# Antibody Fv design against a Macrococcus HicB-like antitoxin

The starting Fv covered a stretch of β-sheet, an adjoining helix and nearby loops on the target, a Macrococcus protein containing a HicB-like antitoxin domain. This surface mixed exposed aromatic side chains with acidic and other polar ones. Every structure and every effect on binding described here was predicted by computer, not measured.

Target sequence: MERLHTNILYTADVHKENGRYWANFVEIPEAFSEADTKEALYENLIEALDVHILSLIDLGEDYPKPLNNAEDEVKGDFYMTIPMSLDRIIHSKSPKYDRRNVTIPHYLNKLAKERNIEVSKVLREALEKELLHN

Starting Fv: VH: EVQLQQSGPELVKPGASVKISCKASGYTFIFYFMNWVKQSHGKSLEWIGDINPLQGFTSYNQKFKARATLTVDKSSSTAYMELRSLTSEDSAVYYCVKILTELHFFSGMDVWGTGTTVTVSS VL: DIVMTQSPASLAVSLGQRATISCRASKSVELHGYNLLHWYQQKPGQPPKLLIYLASNLESGVPVRFSGSGSGTDFTLNIHPVEEEDVATYYCQHKSRFSATFGSGTKLEIK

Structure prediction before any mutation:
């Protein structure tokens, strides 16, 4: 069972040009960002990685997994290790919703109503746990 | 097939602005920078700048930085270049251009748009 | 900030002969083992077409009679043998992340 909350570490190949920074990922060259400082670059790279992987998921495509020793493929001035979390990506998503008729045991339905359980949320979280792993 | 379809010719007066569109198709728009290039009569090619469609970051040639604005509309896969305070020196063909390879930030410009002729008449 | 100086401005070559076009950068265009220098062909009424990227790599669909060489500041485009369809203007270009500069172009004609 894949761990939804596990950080997966990708390697950014970082270049310095005229006092500014740009980078793309060794594992995902199309994912790139830039900034005036290393600190801003780190945050911008997290966002770029998240959006890129979300776009691949939305297209129904597999996303690249981290390479062992990806830092050895760095061609720029230095590398950064950037975390990706499926949990973070899923919580940032604004999905389209479909309706699906389901059958659940009467006692669970009764208890869920008594406890004011958001049944759609519980179902979504359970499906995400089953379907989204690295 | 990758295509960059640009808006039609523009005839404008000095001091006016122009906004050129570039509709992209055949690839995932947000994964690649869009570049803009000016070609003046007599063969000069000048890079105006580029835009990262994913996060909206832009870079400009200093010559154009005060007068040019690059934007994108991700939902329609369309890039825009606005050039303000036009003079007769701005009469040219303007191209949108993308780089297809994974090293695209410093690789060659391999897909060129159809071109937009701008004529600034006094 | 890099100035690209291209020579000659025009060139007339007999069919079947060699055309040699030079491009010089005001400072090195090398970045981490790559020469960030590209060559384009532009025929009348058409947008430019990429021929060679990173100094020496032939773009897909470009005939092998085109070749690029050089490093650092001095680069050369060779066309051998020259054919009638090669009548065009040729441009070199430096591109980094935050800047790009084109050469002034070389017009190739057949004698």
């Amino acid at each position: 069972m894949e761990r939804l909350h596990t950080n997966i570490l990708y390697t950014a190949d970082v270049h310095k040009e005229n006092g500014r920074y740009w980078a793309n990922f060794v594992e995902i060259p199309e994912a790139f960002s830039e900034a005036d400082t290393k600190e801003a670059l780190y945050e911008n790279l997290i966002e770029a990685l998240d959006v890129h992987i979300l776009s691949l998921i939305d297209l129904g495509e597999d996303y690249p997994k981290p390479l062992n020793n990806a830092e050895d493929e760095v061609k720029g001035d230095f590398y950064m290790t950037i975390p990706m979390s499926l949990d973070r990506i899923i919580h940032s998503k604004s999905p389209k919703y479909d309706r699906r008729n389901v059958t659940i045991p009467h006692y669970l339905n009764k208890l869920a109503k008594e406890r004011n359980i958001e049944v759609s949320k519980v179902l979504r979280e359970a499906l995400e746990k089953e379907l989204l792993h690295n | 097939e990758v295509q960059l379809q640009q808006s039609g010719p523009e005839l404008v007066k000095p001091g006016a602005s122009v906004k050129i569109s570039c509709k992209a198709s055949g690839y995932t728009f947000i994964f690649y920078f869009m570049n803009w290039v000016k070609q003046s009569h007599g063969k000069s090619l000048e890079w105006i700048g580029d835009i990262n469609p994913l996060q909206g970051f832009t870079s400009y040639n200093q010559k154009f930085k005060a007068r040019a604005t690059l934007t994108v509309d991700k939902s329609s896969s369309t890039a825009y270049m606005e050039l303000r305070s036009l003079t007769s020196e701005d009469s040219a063909v303007y191209y949108c251009v993308k780089i297809l390879t994974e090293l695209h930030f410093f690789s060659g410009m391999d897909v060129w748009g159809t071109g937009t002729t701008v004529t600034v008449s006094s | 900030d890099i100035v690209m100086t291209q020579s000659p401005a025009s060139l007339a070559v007999s069919l079947g002969q060699r055309a040699t076009i030079s491009c010089r950068a005001s400072k090195s265009v090398e970045l981490h083992g790559y020469n960030l220098l590209h060559w384009y062909q532009q025929k009348p009424g058409q947008p430019p077409k990429l021929l060679i990227y990173l100094a020496s790599n032939l773009e897909s669909g470009v005939p092998v009679r085109f070749s690029g060489s050089g490093s650092g500041t001095d680069f050369t485009l060779n066309i051998h043998p020259v054919e009638e369809e090669d009548v065009a203007t040729y441009y070199c270009q430096h591109k980094s992340r935050f800047s790009a500069t084109f050469g002034s172009g070389t017009k190739l004609e057949i004698k």

Numbering runs sequentially along each chain rather than by an antibody scheme. Binder residues are marked VH or VL, and all others belong to the target. Each round altered the reference, meaning the best design up to that point.

Round 1. With VH F57N and VL F98Y, predicted binding went down sharply. In CDR-H2, VH F57 had packed against target E34 and N44, whereas asparagine reached only E34. In CDR-L3, VL F98 had lain against target E17, R20, W22 and E34. Tyrosine added a hydrogen bond to the Y21 backbone but gave up E34, and the Fv shifted. Lost packing may have outweighed the new bond, though the replacements could not be judged separately.

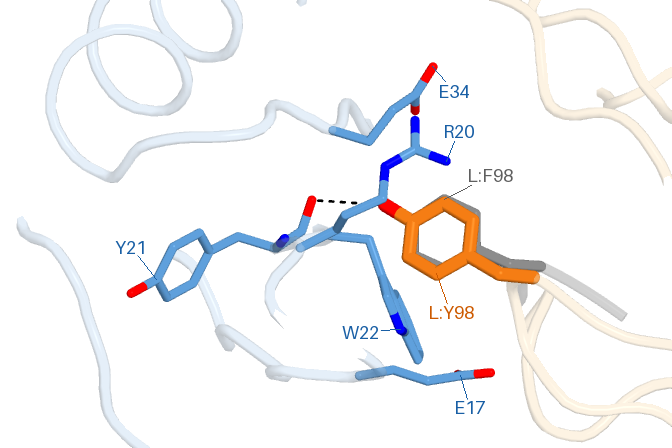
VL F98Y beside target E17, R20, Y21, W22 and E34, with the old side chain gray, the new one orange and the target blue. Dashes in these pictures mark polar contacts in a single prediction; the text goes by what most predictions agree on, which may be fewer bonds.

Round 2. Relative to the reference, VH F31N and VH F57Y made the predicted interaction weaker. VH F31, in CDR-H1, had rested on target helix residues H52, S55 and L56, while the small, polar asparagine found no lasting contact. VH Y57 preserved the old packing and added a hydrogen bond to N44. Losing the ring on the helix therefore seemed the likelier cause, although VH Q55 also lost its bond to target E47.

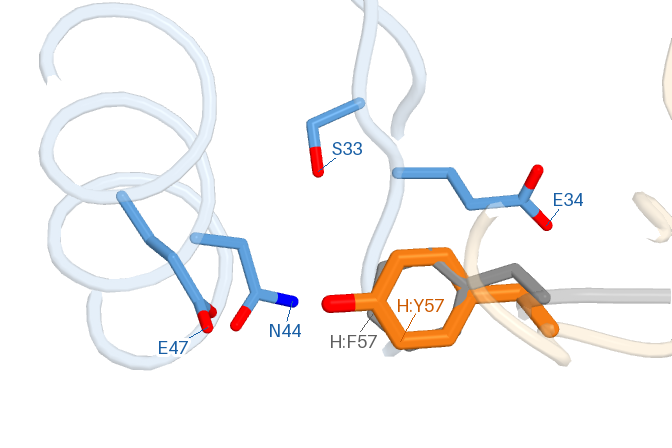
VH F57Y with target S33, E34, N44 and E47.

Round 3. VH I30L and VL F98S left the Fv a weaker binder in the prediction. VH I30 had only grazed target S55, so little was lost when leucine made no stable contact. VL S98 merely brushed target E17 and N18, without the phenylalanine's broad packing or its backbone hydrogen bond to E17. Serine was probably too small to cover this part of the sheet.

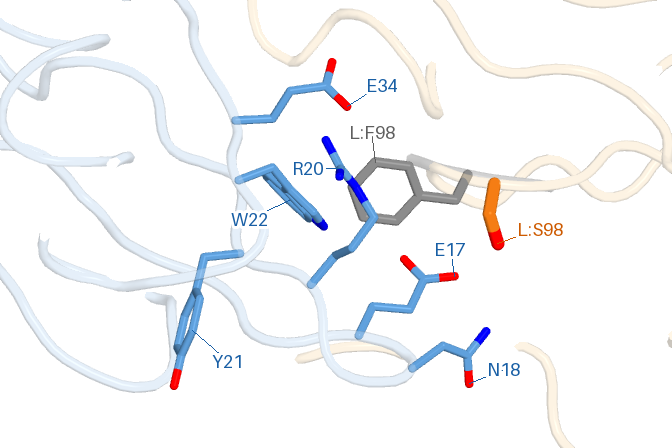
VL F98S with target E17, N18, R20, Y21, W22 and E34.

Round 4. As for VH F57Q and VL R97E, modelled binding suffered badly. The Fv could not be placed reliably, so the new contacts were unknown. VL R97 had packed on target W22 and formed a salt bridge with E34. Glutamate would put a negative charge near both E34 and E17, a plausible source of repulsion, but the VH F57 ring was removed at the same time.

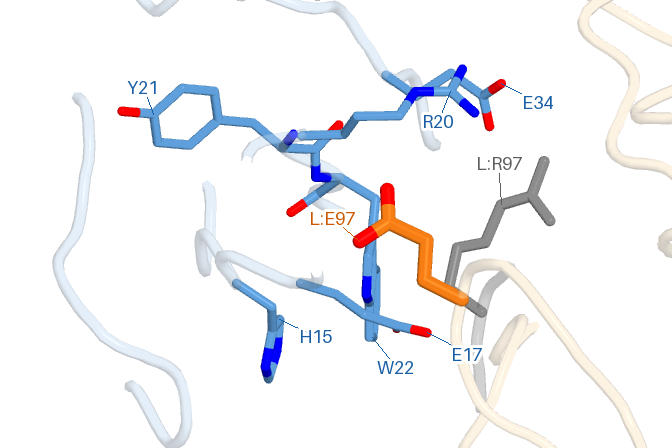
VL R97E, overlaid on the reference pose, with target H15, E17, R20, Y21, W22 and E34.

Round 5. At first pass, VH F105R and VL H32N seemed to help predicted binding, and both entered the reference. In CDR-L1, VL H32 had contacted target K75 and G76. Asparagine, whose amide can donate and accept hydrogen bonds, stayed against G76 and bonded to H15 and D77. In CDR-H3, VH R105 gave up the phenylalanine's packing on target W22 and F32 and only skimmed D13. The contacts thus suggested that the gain came from VL, without proving it.

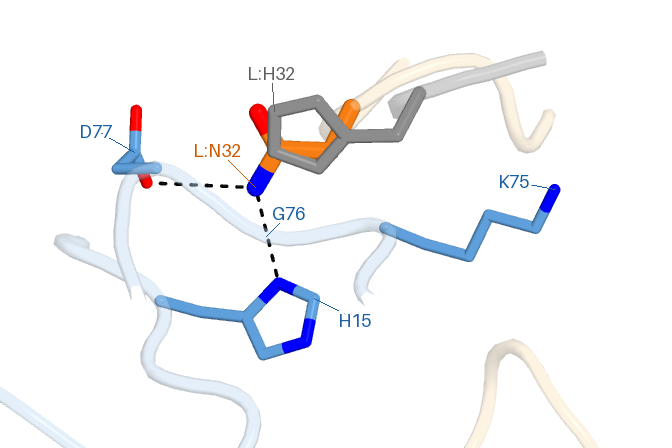
VL H32N with target H15, K75, G76 and D77.

Round 6. With VH Y32N and VH F33Y, computed binding went up, and the pair was carried forward. VH position 32 stayed marginal, trading a faint touch on target E30 for one on F32. VH Y33 kept the ring packing on target F32 and also packed on and hydrogen-bonded to E34. Tyrosine plausibly suited a spot where an aromatic side chain lay beside a carboxylate.

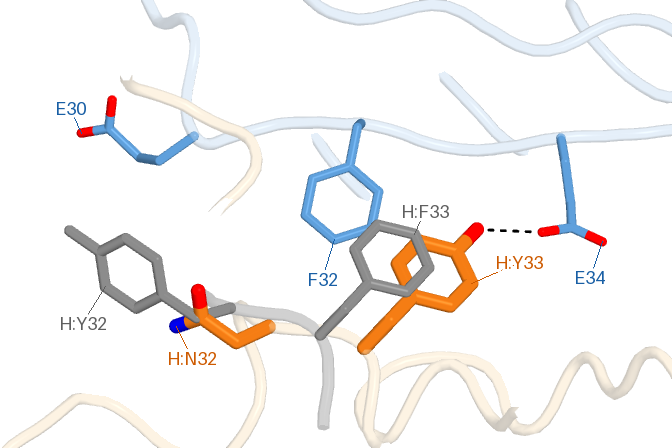
VH F33Y and VH Y32N with target E30, F32 and E34.

Round 7. Compared with the reference, VH T101I and VL L31F made the modelled interaction stronger, and both were kept. VH T101 had lacked a stable contact, but isoleucine packed on target P29 and F32. VL L31 had only brushed the sheet, whereas phenylalanine lay against target H15, E17 and W22. VH H104 also gained a hydrogen bond to the target's E73 backbone. Both replacements appeared to fill loosely packed space with hydrophobic surface.

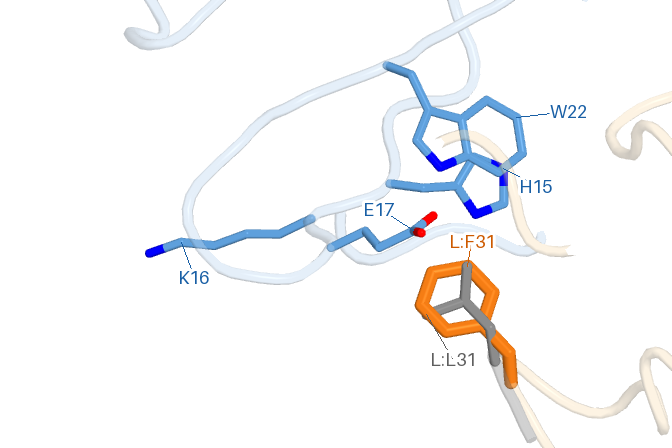
VL L31F with target H15, K16, E17 and W22.

Round 8. VH L54A and VH E102T left the Fv a much weaker predicted binder. VH L54 had packed on target A48 and V51, and alanine retained only V51. VH E102 had lightly touched target N24 and P29, but threonine sat on helix residues L56 and L59, with the Fv in a different pose. That new packing reflected the move, and the contacts did not reveal which replacement caused it.

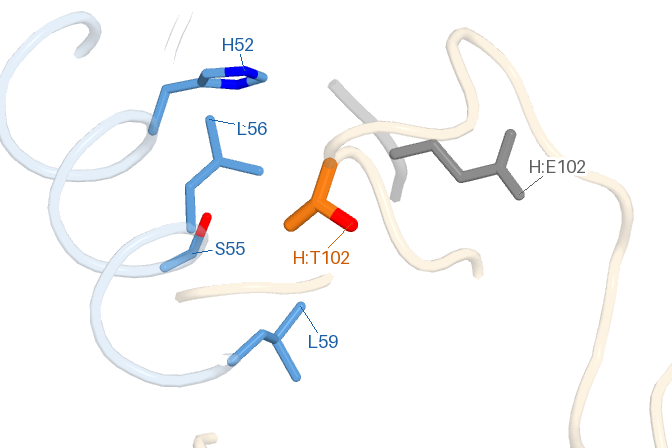
VH E102T, with the two designs superimposed, near target H52, S55, L56 and L59.

Round 9. In the case of VH N32D and VH Y33R, predicted binding suffered heavily. VH D32 remained as peripheral as the asparagine. VH R33 still packed on target F32 and replaced the hydrogen bond to E34 with a salt bridge, but CDR-H3 lost contacts with target N24, P29 and E73. Charge pairing was not enough here, perhaps because a flexible arginine supported the neighboring loop less well than a ring.

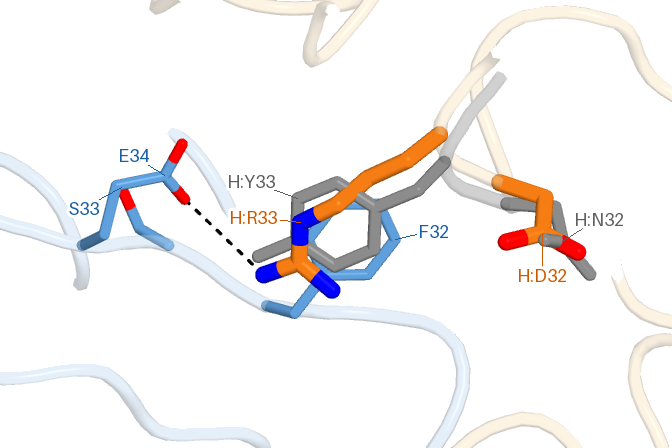
VH Y33R and VH N32D with target F32, S33 and E34.

Round 10. On a quick look, VH L54A and VH G108A seemed to help computed binding, and this design became the reference. VH A54 only grazed target V51, and VH position 108 made no lasting contact before or after. VH F31 gained packing on target L56 and VH Q55 on A48, while VH I101 lost P29. Alanine may have stiffened CDR-H3, but the contacts did not clearly explain the gain. Since VH L54A was tolerated here, VH E102T became the main suspect in round 8.

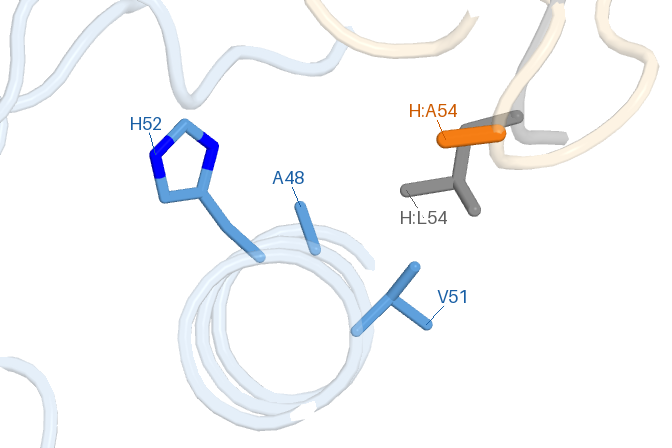
VH L54A with target A48, V51 and H52.

Round 11. With VH T28H and VH F106T, predicted binding stayed about level, and the reference was unchanged. VH T28 had only skimmed the target helix, while histidine hydrogen-bonded to E61. VH F106 had packed on target W22, N24 and F32, while threonine just brushed W22. A gain at the rim may have offset a loss at the center, or neither may have mattered much.

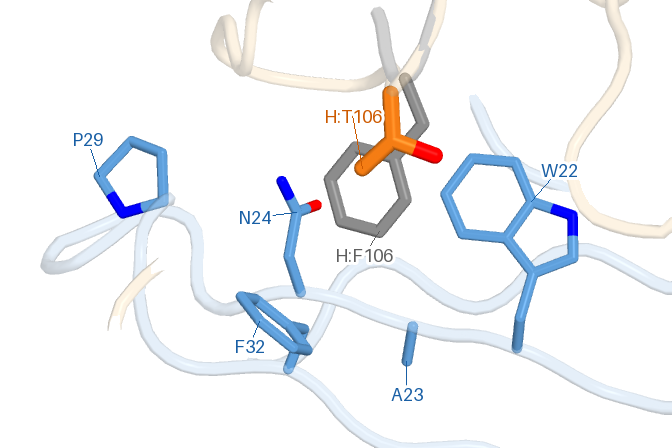
VH F106T with target W22, A23, N24, P29 and F32.

Round 12. Against the reference, VL R97S and VL F98L made the predicted interaction far weaker. VL S97 still contacted target E17 and W22 but could not form the salt bridge to E34. VL L98 only grazed E17, where the ring had also covered R20, Y21, W22 and E34. The Fv shifted, and VH lost contacts with target E34 and E47, suggesting that CDR-L3 helped to position both chains.

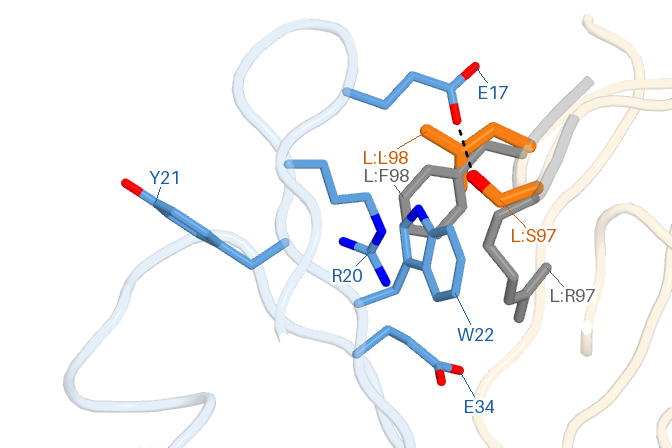
VL F98L and VL R97S with target E17, R20, Y21, W22 and E34.

Round 13. VH Y33W and VH F57T left the Fv a far weaker binder in the model. The old rings had both packed on target E34, and neither new residue held any stable contact. VH N52 and VH Q55 also lost hydrogen bonds, to target E34 and E47 respectively. Tryptophan may have been too bulky, threonine too short, or both.

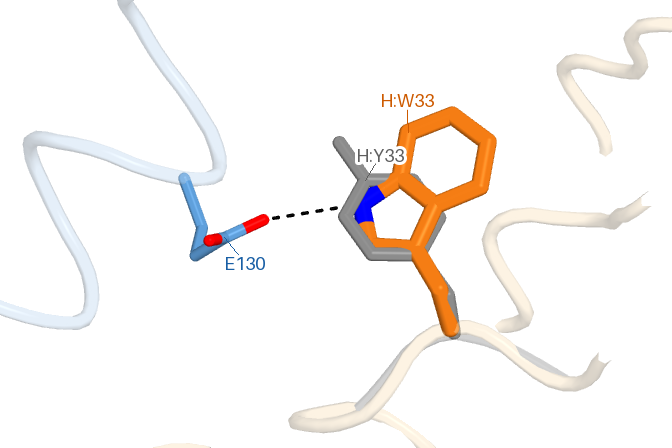
VH Y33W, with the two designs superimposed, near target E130.

Round 14. When it came to VH I101L and VL F98L, expected binding suffered greatly. VH I101 had packed on target F32 and VL F98 across the sheet, but neither leucine kept a contact, and the pose shifted. Leucine's different branching might have mattered at VH 101. However, every design lacking VL F98 had fared worse, making that loss the simpler explanation.

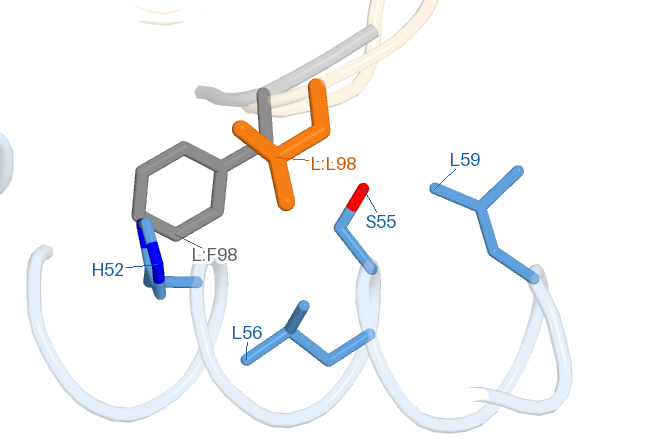
VL F98L, with the two designs superimposed, near target H52, S55, L56 and L59.

Round 15. A first look at VH Q55N and VH I101P suggested serious harm to predicted binding. No trustworthy pose emerged. VH Q55 had hydrogen-bonded to target S33, E47 and the N44 backbone, and the shorter asparagine may have been unable to bridge them. Proline could also have distorted CDR-H3 where isoleucine had met target F32.

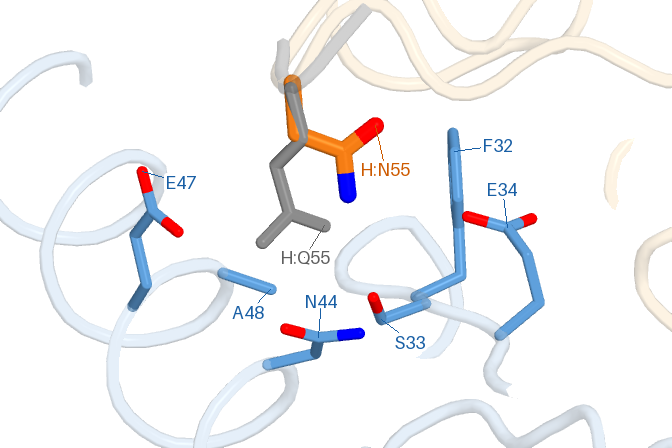
VH Q55N, overlaid on the reference pose, with target F32, S33, E34, N44, E47 and A48.

The best design overall came from round 10, with a confidently modelled interface and far better predicted binding than the starting Fv. It carried VH Y32N, F33Y, L54A, T101I, F105R and G108A, together with VL L31F and H32N.

Final Fv: VH: EVQLQQSGPELVKPGASVKISCKASGYTFIFNYMNWVKQSHGKSLEWIGDINPAQGFTSYNQKFKARATLTVDKSSSTAYMELRSLTSEDSAVYYCVKILIELHRFSAMDVWGTGTTVTVSS VL: DIVMTQSPASLAVSLGQRATISCRASKSVEFNGYNLLHWYQQKPGQPPKLLIYLASNLESGVPVRFSGSGSGTDFTLNIHPVEEEDVATYYCQHKSRFSATFGSGTKLEIK

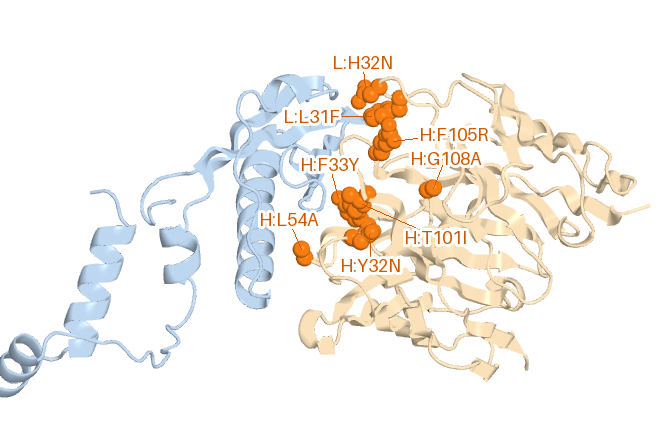
The whole final complex, with the target pale blue, the Fv pale orange and the side chains that differ from the start as orange spheres.

Because replacements came in pairs, the preferences at single positions were inferences. The predictions favored phenylalanine at VL 31 and VL 98 around target E17 and W22, at VH 57 against E34 and N44, and at VH 31 on the helix. Target F32 was best served by tyrosine at VH 33, which also bonded to E34, and by isoleucine at VH 101. The favored polar partners were VL R97 for target E34, VL N32 for H15, and VH Q55 for S33, N44 and E47. Large hydrophobic side chains were not needed at VH 54 or VH 105.

The predictions argued against replacing VL F98 or VH F57, even with tyrosine, and against removing the VH F31 ring or the positive charge at VL 97. Designs with arginine or tryptophan at VH 33, leucine or proline at VH 101, threonine at VH 102 or asparagine at VH 55 were also disfavored. A new hydrogen bond or salt bridge generally did not improve predicted binding when packing was lost with it.